Scientist: The binder covers a largely hydrophobic surface of a DNA-directed RNA polymerase subunit from the IRL clade, made of a helix, an exposed strand edge and nearby loops.

The target is: MTLGLWVLSFLLNLHFLSNVVFNLIMFRPFPGEIISAKVMSLDADGVRLSLGFFEDIYIPTHHMPYPSYYISKNNTRKWTWEYGEETDEFNIEISNEIRFQVLSVSYPTIPVEQAKESKPFAPMVVNGSLYHEGLGPVSWWQ

The starting minibinder is: QNIYEVTDDEALAAALSQPGVYLVEADDGSYALITVNAAANRVRPLSREEQEALRRRIERGERSFDLIRLRRASR

A model of the two together, with the target as the first chain:
Amino acid sequence: MTLGLWVLSFLLNLHFLSNVVFNLIMFRPFPGEIISAKVMSLDADGVRLSLGFFEDIYIPTHHMPYPSYYISKNNTRKWTWEYGEETDEFNIEISNEIRFQVLSVSYPTIPVEQAKESKPFAPMVVNGSLYHEGLGPVSWWQ
Amino acid sequence: QNIYEVTDDEALAAALSQPGVYLVEADDGSYALITVNAAANRVRPLSREEQEALRRRIERGERSFDLIRLRRASR
């Protein structure tokens, strides 16, 4: 069964369909697009962002503005961009609203018994960047 | 935002065959999120908060969202 036929069969067999017309929204981010999202989590490997309905958005360490580093102290977890001599002024923390640029969108296949990477399977993954000017919290550029 | 009218089941299936994240309004006004991937398809309901956040992004014209109006063929 093709993916389109599966989706159609699912729609026709659930309580989502009771007439001949229905609305569908397709979320298709594209490379180069700049999107605002909230920081959902962060650790030494990078930042995970959320749009609410979609949360598989990742900014890896090498796409942070240079130089940046992760701090986990005193119940505070943040990424800090070391800009000029005024350190600790340029932070990213949980719940912050930030602008990121989409670099790629992938649709991973389900690995058979790959156990090494413990990250949950995600059917669609957005890889993003904060590297260029204008990205990150809007306050960084005021 | 793109809006399509699709008038038969084969065209509907073709429109939904692209991998991606789809949001479908049920008859009761709630939304379900459908993820279409060659390896797996997933469905989950959206919370009211998620639906409101989604609507705000669409209303302000974010280009990641294509609005597709589908008309099911009668058999």
């Amino acid at each position: 069964m093709t993916l389109g036929l599966w989706v159609l069969s699912f729609l026709l067999n659930l309580h989502f369909l009771s007439n001949v017309v229905f609305n569908l929204i397709m979320f298709r981010p594209f490379p180069g697009e700049i999107i605002s999202a909230k920081v959902m989590s962060l650790d030494a490997d990078g930042v995970r962002l959320s749009l609410g309905f979609f949360e598989d958005i990742y900014i890896p360490t090498h796409h942070m503005p240079y130089p940046s580093y992760y701090i986990s102290k005193n119940n505070t977890r943040k990424w800090t961009w070391e800009y000029g001599e005024e350190t600790d002024e340029f932070n990213i923390e949980i719940s912050n609203e930030i602008r990121f640029q989409v670099l790629s969108v992938s649709y991973p296949t389900i690995p058979v018994e790959q156990a090494k990477e413990s990250k949950p399977f995600a059917p669609m993954v957005v890889n993003g960047s904060l590297y260029h000017e204008g990205l990150g919290p809007v306050s960084w550029w005021q | 935002q793109n809006i399509y009218e699709v008038t038969d089941d084969e065209a509907l299936a073709a429109a939904l065959s692209q991998p991606g994240v789809y949001l479908v309004e049920a008859d009761d006004g709630s939304y379900a999120l459908i993820t279409v991937n060659a390896a797996a398809n997933r469905v989950r309901p959206l919370s009211r908060e998620e639906q409101e956040a989604l609507r705000r992004r669409i209303e302000r014209g974010e280009r990641s969202f294509d609005l597709i109006r589908l008309r099911r063929a009668s058999r």

Colleague: All structures here, and all verdicts on whether binding rises, falls or holds, are computed rather than measured. Each candidate is compared with the incumbent, the best design so far.

Scientist: Binder loop residue R63 rests on target F30. Does R63L make the association less stable?

Colleague: Yes, the predicted loss is large. The candidate has no reliable pose, so its contacts are unknown. This position may need a polar side chain.

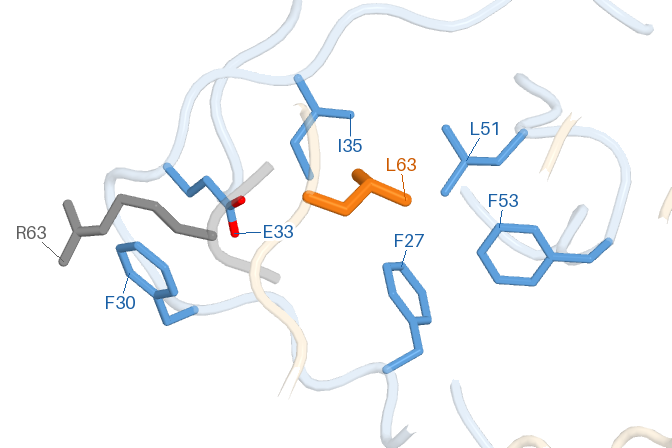
R63L, overlaid on the earlier pose near target F30 and E33, with the old side chain gray, the new orange and target residues blue. Only one of the repeated predictions is pictured each time, with dashes for its possible hydrogen bonds; the text counts only contacts that most of the models share.

Scientist: Binder V21 pairs its backbone with target F27 and touches F27, F54 and M124. Does V21Q bind more tightly or loosely?

Colleague: More loosely, by prediction. Glutamine keeps those contacts, but its polar amide probably suits these greasy neighbors poorly.

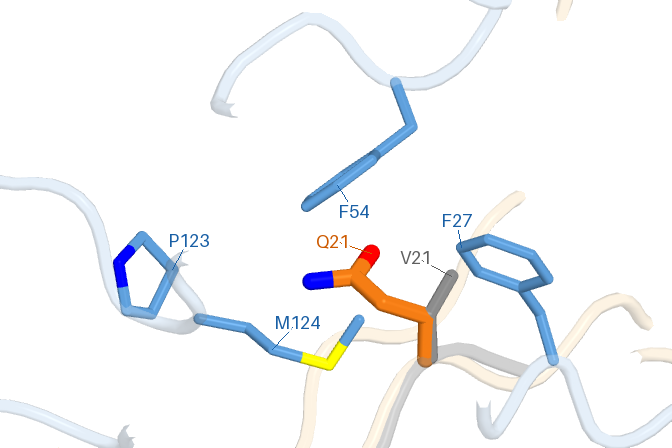
V21Q with target F27, F54 and M124.

Scientist: Binder helix residue E50 touches target G52 and F53, close to the like-charged E55. Does E50K gain affinity?

Colleague: No, predicted affinity falls. Lysine forms a salt bridge with target E55, but it leaves F53, as does binder L23. That packing may matter more than the charge pair.

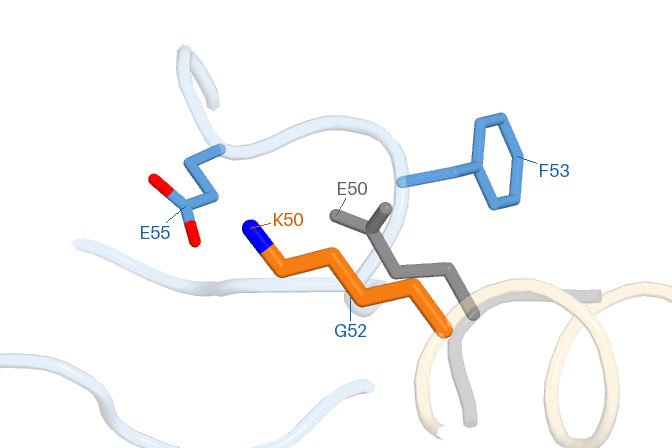
E50K with target G52, F53 and E55.

Scientist: Binder strand residue L23 pairs with target I25 and contacts I25 and F53. Which binds more strongly, L23F or the incumbent?

Colleague: The candidate is predicted stronger and becomes the incumbent. Phenylalanine keeps both partners, and its ring may fill the space beside F53 better. Binder E25 also gains backbone pairing with target N23.

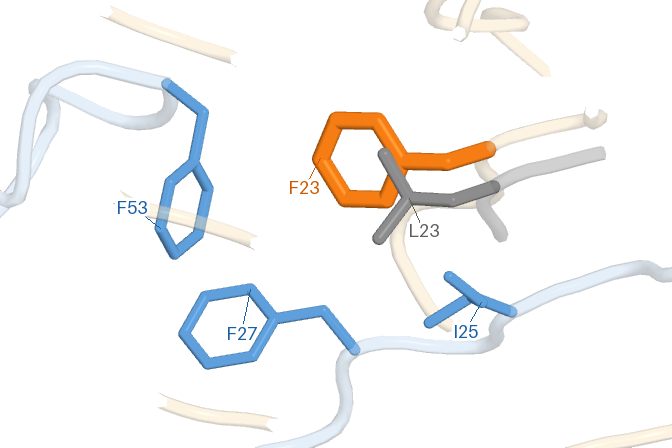
L23F with target I25, F27 and F53.

Scientist: Binder loop residue R72 now grazes target L12 and V20. True or false: R72L changes binding very little.

Colleague: True, as modelled. Leucine contacts target L12 and F22 and pairs its backbone with V20, but binder Q18 loses its contacts, perhaps offsetting that. R72 stays.

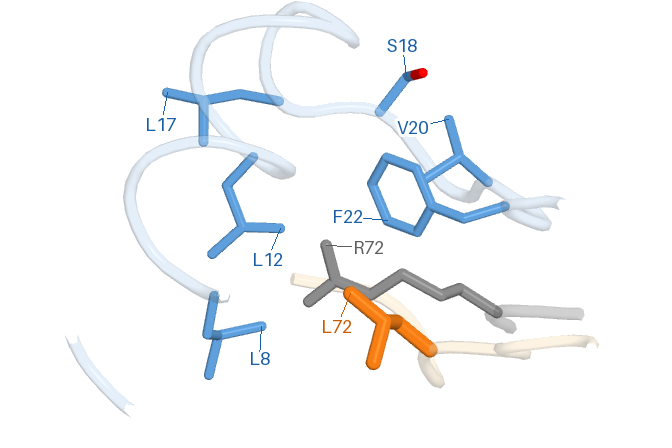
R72L with target L12, V20 and F22.

Scientist: Binder V21 still lies against target F27, F54 and M124. Does V21I destabilize the complex?

Colleague: No, computed stability is about the same, so valine stays. Isoleucine preserves the contacts and, unlike glutamine, the branched hydrocarbon character this spot seems to prefer.

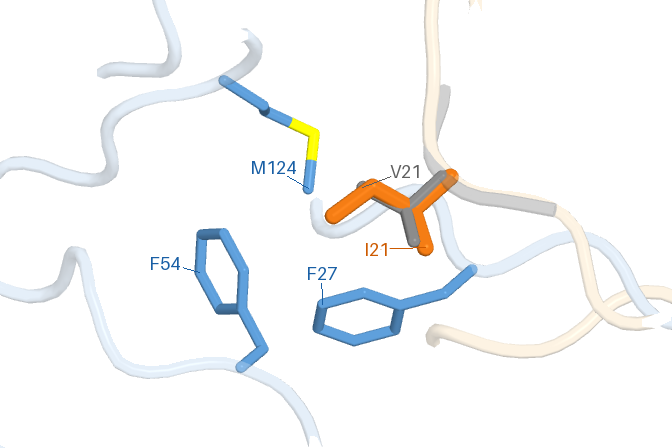
V21I with target F27, F54 and M124.

Scientist: Binder loop residue G20 only brushes target F27, Y107 and M124. Is G20W tighter or looser?

Colleague: Looser, in the prediction. Tryptophan reaches target M26, R28 and Y107, while binder Q18 loses hold of M26 and R28. The bulk may crowd the loop, or the turn may need glycine's flexibility.

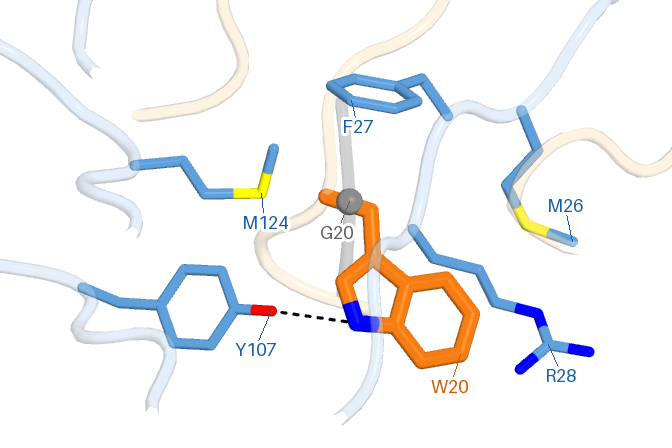
G20W with target M26, R28 and Y107.

Scientist: Back at binder R63, against target F30, does R63Q improve affinity?

Colleague: No, predicted affinity is unchanged, and arginine stays. Glutamine still touches F30, which suggests a polar residue can serve without a positive charge.

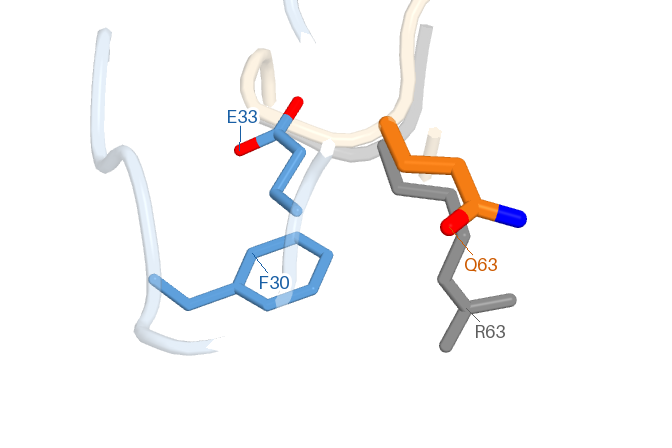
R63Q with target F30 and E33.

Scientist: Binder loop residue S64 touches target F27 and P29 and hydrogen bonds to E33 and the R28 backbone. How does S64D rank against the incumbent?

Colleague: The incumbent is predicted stronger. Aspartate keeps the R28 backbone bond but loses the bonds to E33, and the neighboring negative charges probably repel.

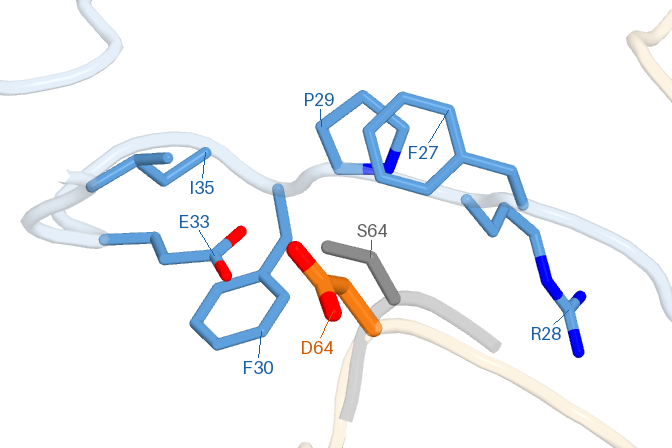
S64D with target F27, R28, F30 and E33.

Scientist: Binder helix residue R57 hydrogen bonds to the backbone of target S36 and leans on F53. True or false: R57L makes little difference.

Colleague: False; predicted binding deteriorates sharply. Leucine packs against target L51 and F53 but cannot make the S36 bond, which is likely an important anchor.

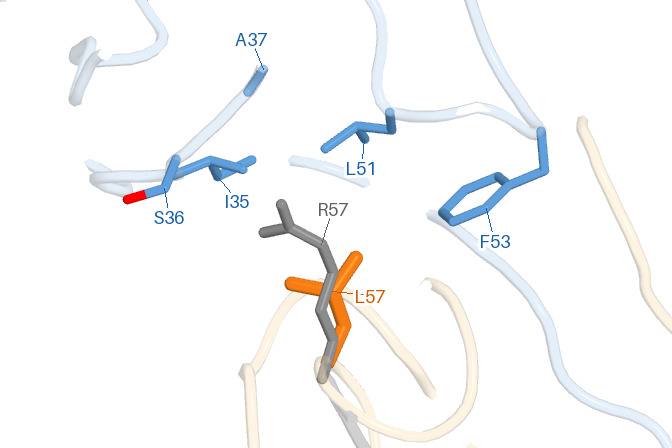
R57L with target S36, L51 and F53.

Scientist: Binder loop residue Q18 touches target M26 and hydrogen bonds to R28. Does Q18F weaken the association?

Colleague: No, modelled stability holds, though phenylalanine finds no lasting contact. The glutamine's interactions seem dispensable, but with no gain, Q18 stays.

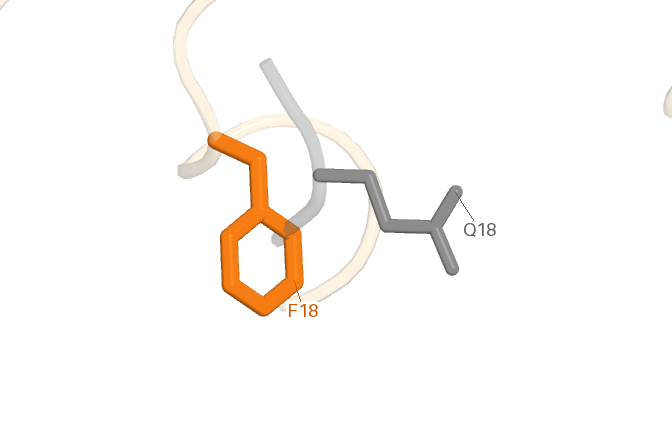
Q18F, with the old binder overlaid on the new pose and no target residue near enough to draw.

Scientist: Binder strand residue I34 meets F10 and L11 on the target helix. Does I34V tighten or loosen binding?

Colleague: Neither, by prediction, so isoleucine stays. The shorter valine only skims target V7, while binder V24 picks up target L11, possibly compensating.

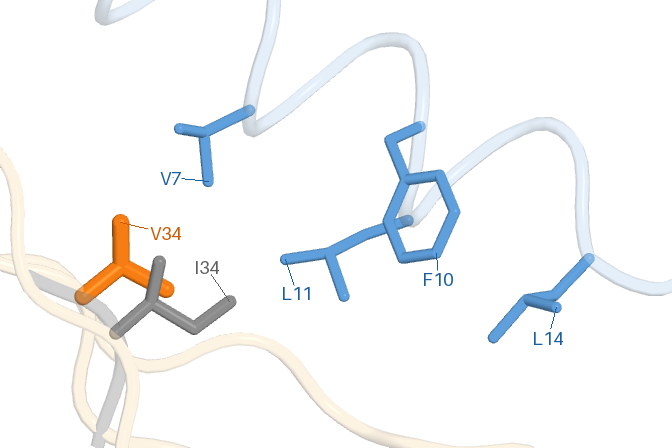
I34V with target V7, F10 and L11.

Scientist: Binder strand residue Y22 lies on target L24 and M26. Does Y22I raise affinity?

Colleague: Yes, predicted affinity improves, making this the incumbent. Isoleucine contacts target V7 and M26, and the backbones of binder A15 and Q18 now hydrogen bond to target R28. The smaller side chain may let the binder's first helix and loop settle closer.

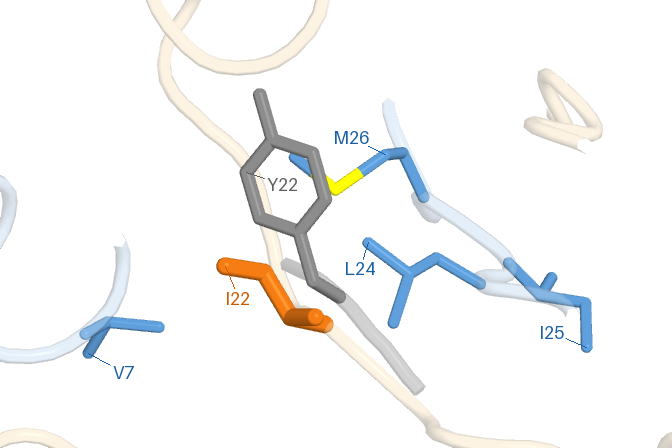
Y22I with target V7, L24 and M26.

Scientist: Binder R63 still contacts target F30. Which is stronger, R63M or the incumbent?

Colleague: The incumbent, as computed. Methionine keeps the F30 contact, but binder P19 and D66 lose their bonds to target R28. With leucine also worse and glutamine tolerated, polarity seems to matter here.

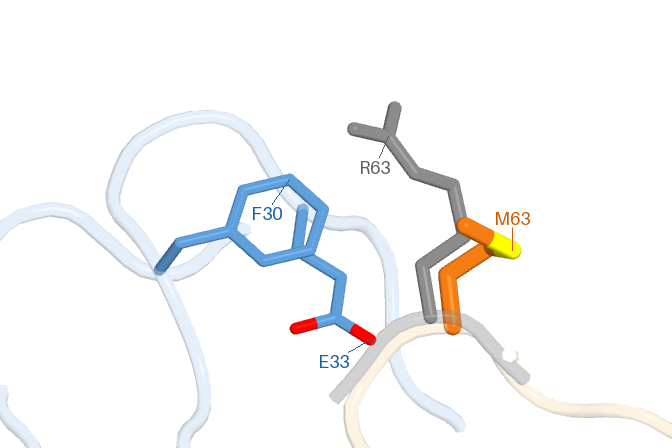
R63M with target F30 and E33.

Scientist: Binder S74, near the chain's end, has no persistent target contact. True or false: S74A leaves binding much the same.

Colleague: True, in the prediction. Alanine makes no steady contact either, so the position probably lies outside the interface. Serine stays.

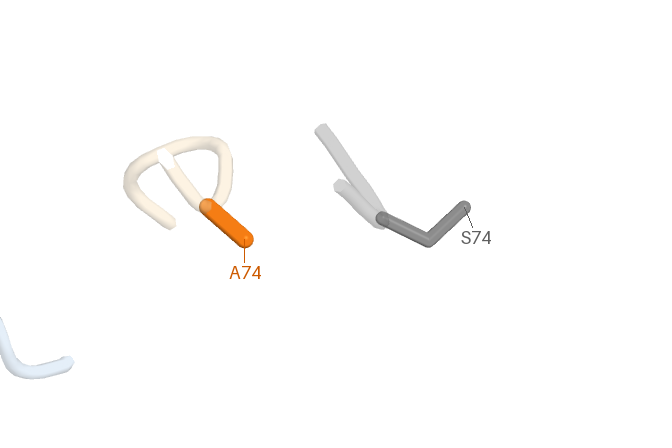
S74A, with the old binder overlaid on the new pose and no target residue within drawing range.

Scientist: Binder strand residue R69 makes only glancing contact with target F22 and N23. Does R69Y make the complex less stable?

Colleague: No, expected stability is similar. Tyrosine rests on target N23, apparently adding little, and R69 is retained.

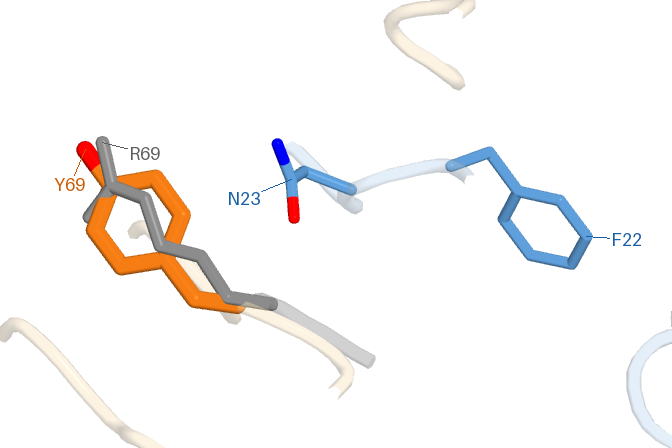
R69Y with target F22 and N23.

Scientist: Binder strand residue F65 packs against target I25, F27 and F53. Does F65L bind more tightly or loosely?

Colleague: About as well, by prediction, so phenylalanine stays. Leucine reaches the same partners, suggesting that hydrophobic filling is enough without a ring.

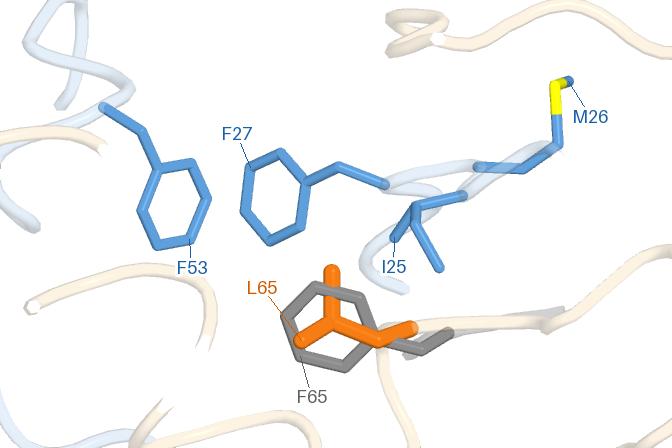
F65L with target I25, F27 and F53.

Scientist: Which design comes out best overall?

Colleague: The one carrying L23F and Y22I. It has a confidently modelled interface and is predicted to bind far better than the start.

Its sequence is: QNIYEVTDDEALAAALSQPGVIFVEADDGSYALITVNAAANRVRPLSREEQEALRRRIERGERSFDLIRLRRASR

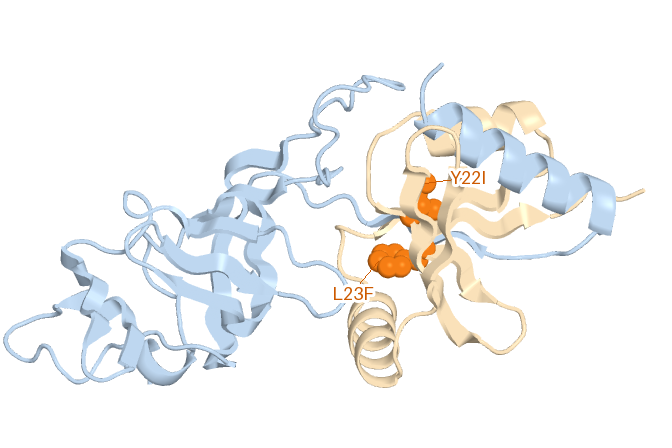
The final complex, with the target pale blue, the binder pale orange and side chains changed from the start as orange spheres.

Scientist: What does this target want from a binder?

Colleague: The predictions favor backbone pairing along both sides of target F22 to R28, through binder positions 21, 23 and 25 on one side and 64, 66, 68 and 70 on the other. Over target I25, F27, F53 and F54, they favor hydrophobic binder residues: valine or isoleucine at 21, phenylalanine at 23, and phenylalanine or leucine at 65. Against target V7 and M26, isoleucine at 22 does better than tyrosine.

Around that core, they favor binder R57 bonded to the target S36 backbone, S64 bonded to target E33, and arginine or glutamine at 63. Binder positions 18, 34, 69, 72 and 74 tolerate the mutations tried.

They disfavor binder mutations that put a polar amide at 21, bulk at 20, lysine at 50, hydrocarbon at 57, a hydrophobic residue at 63, or a negative charge at 64 beside target E33.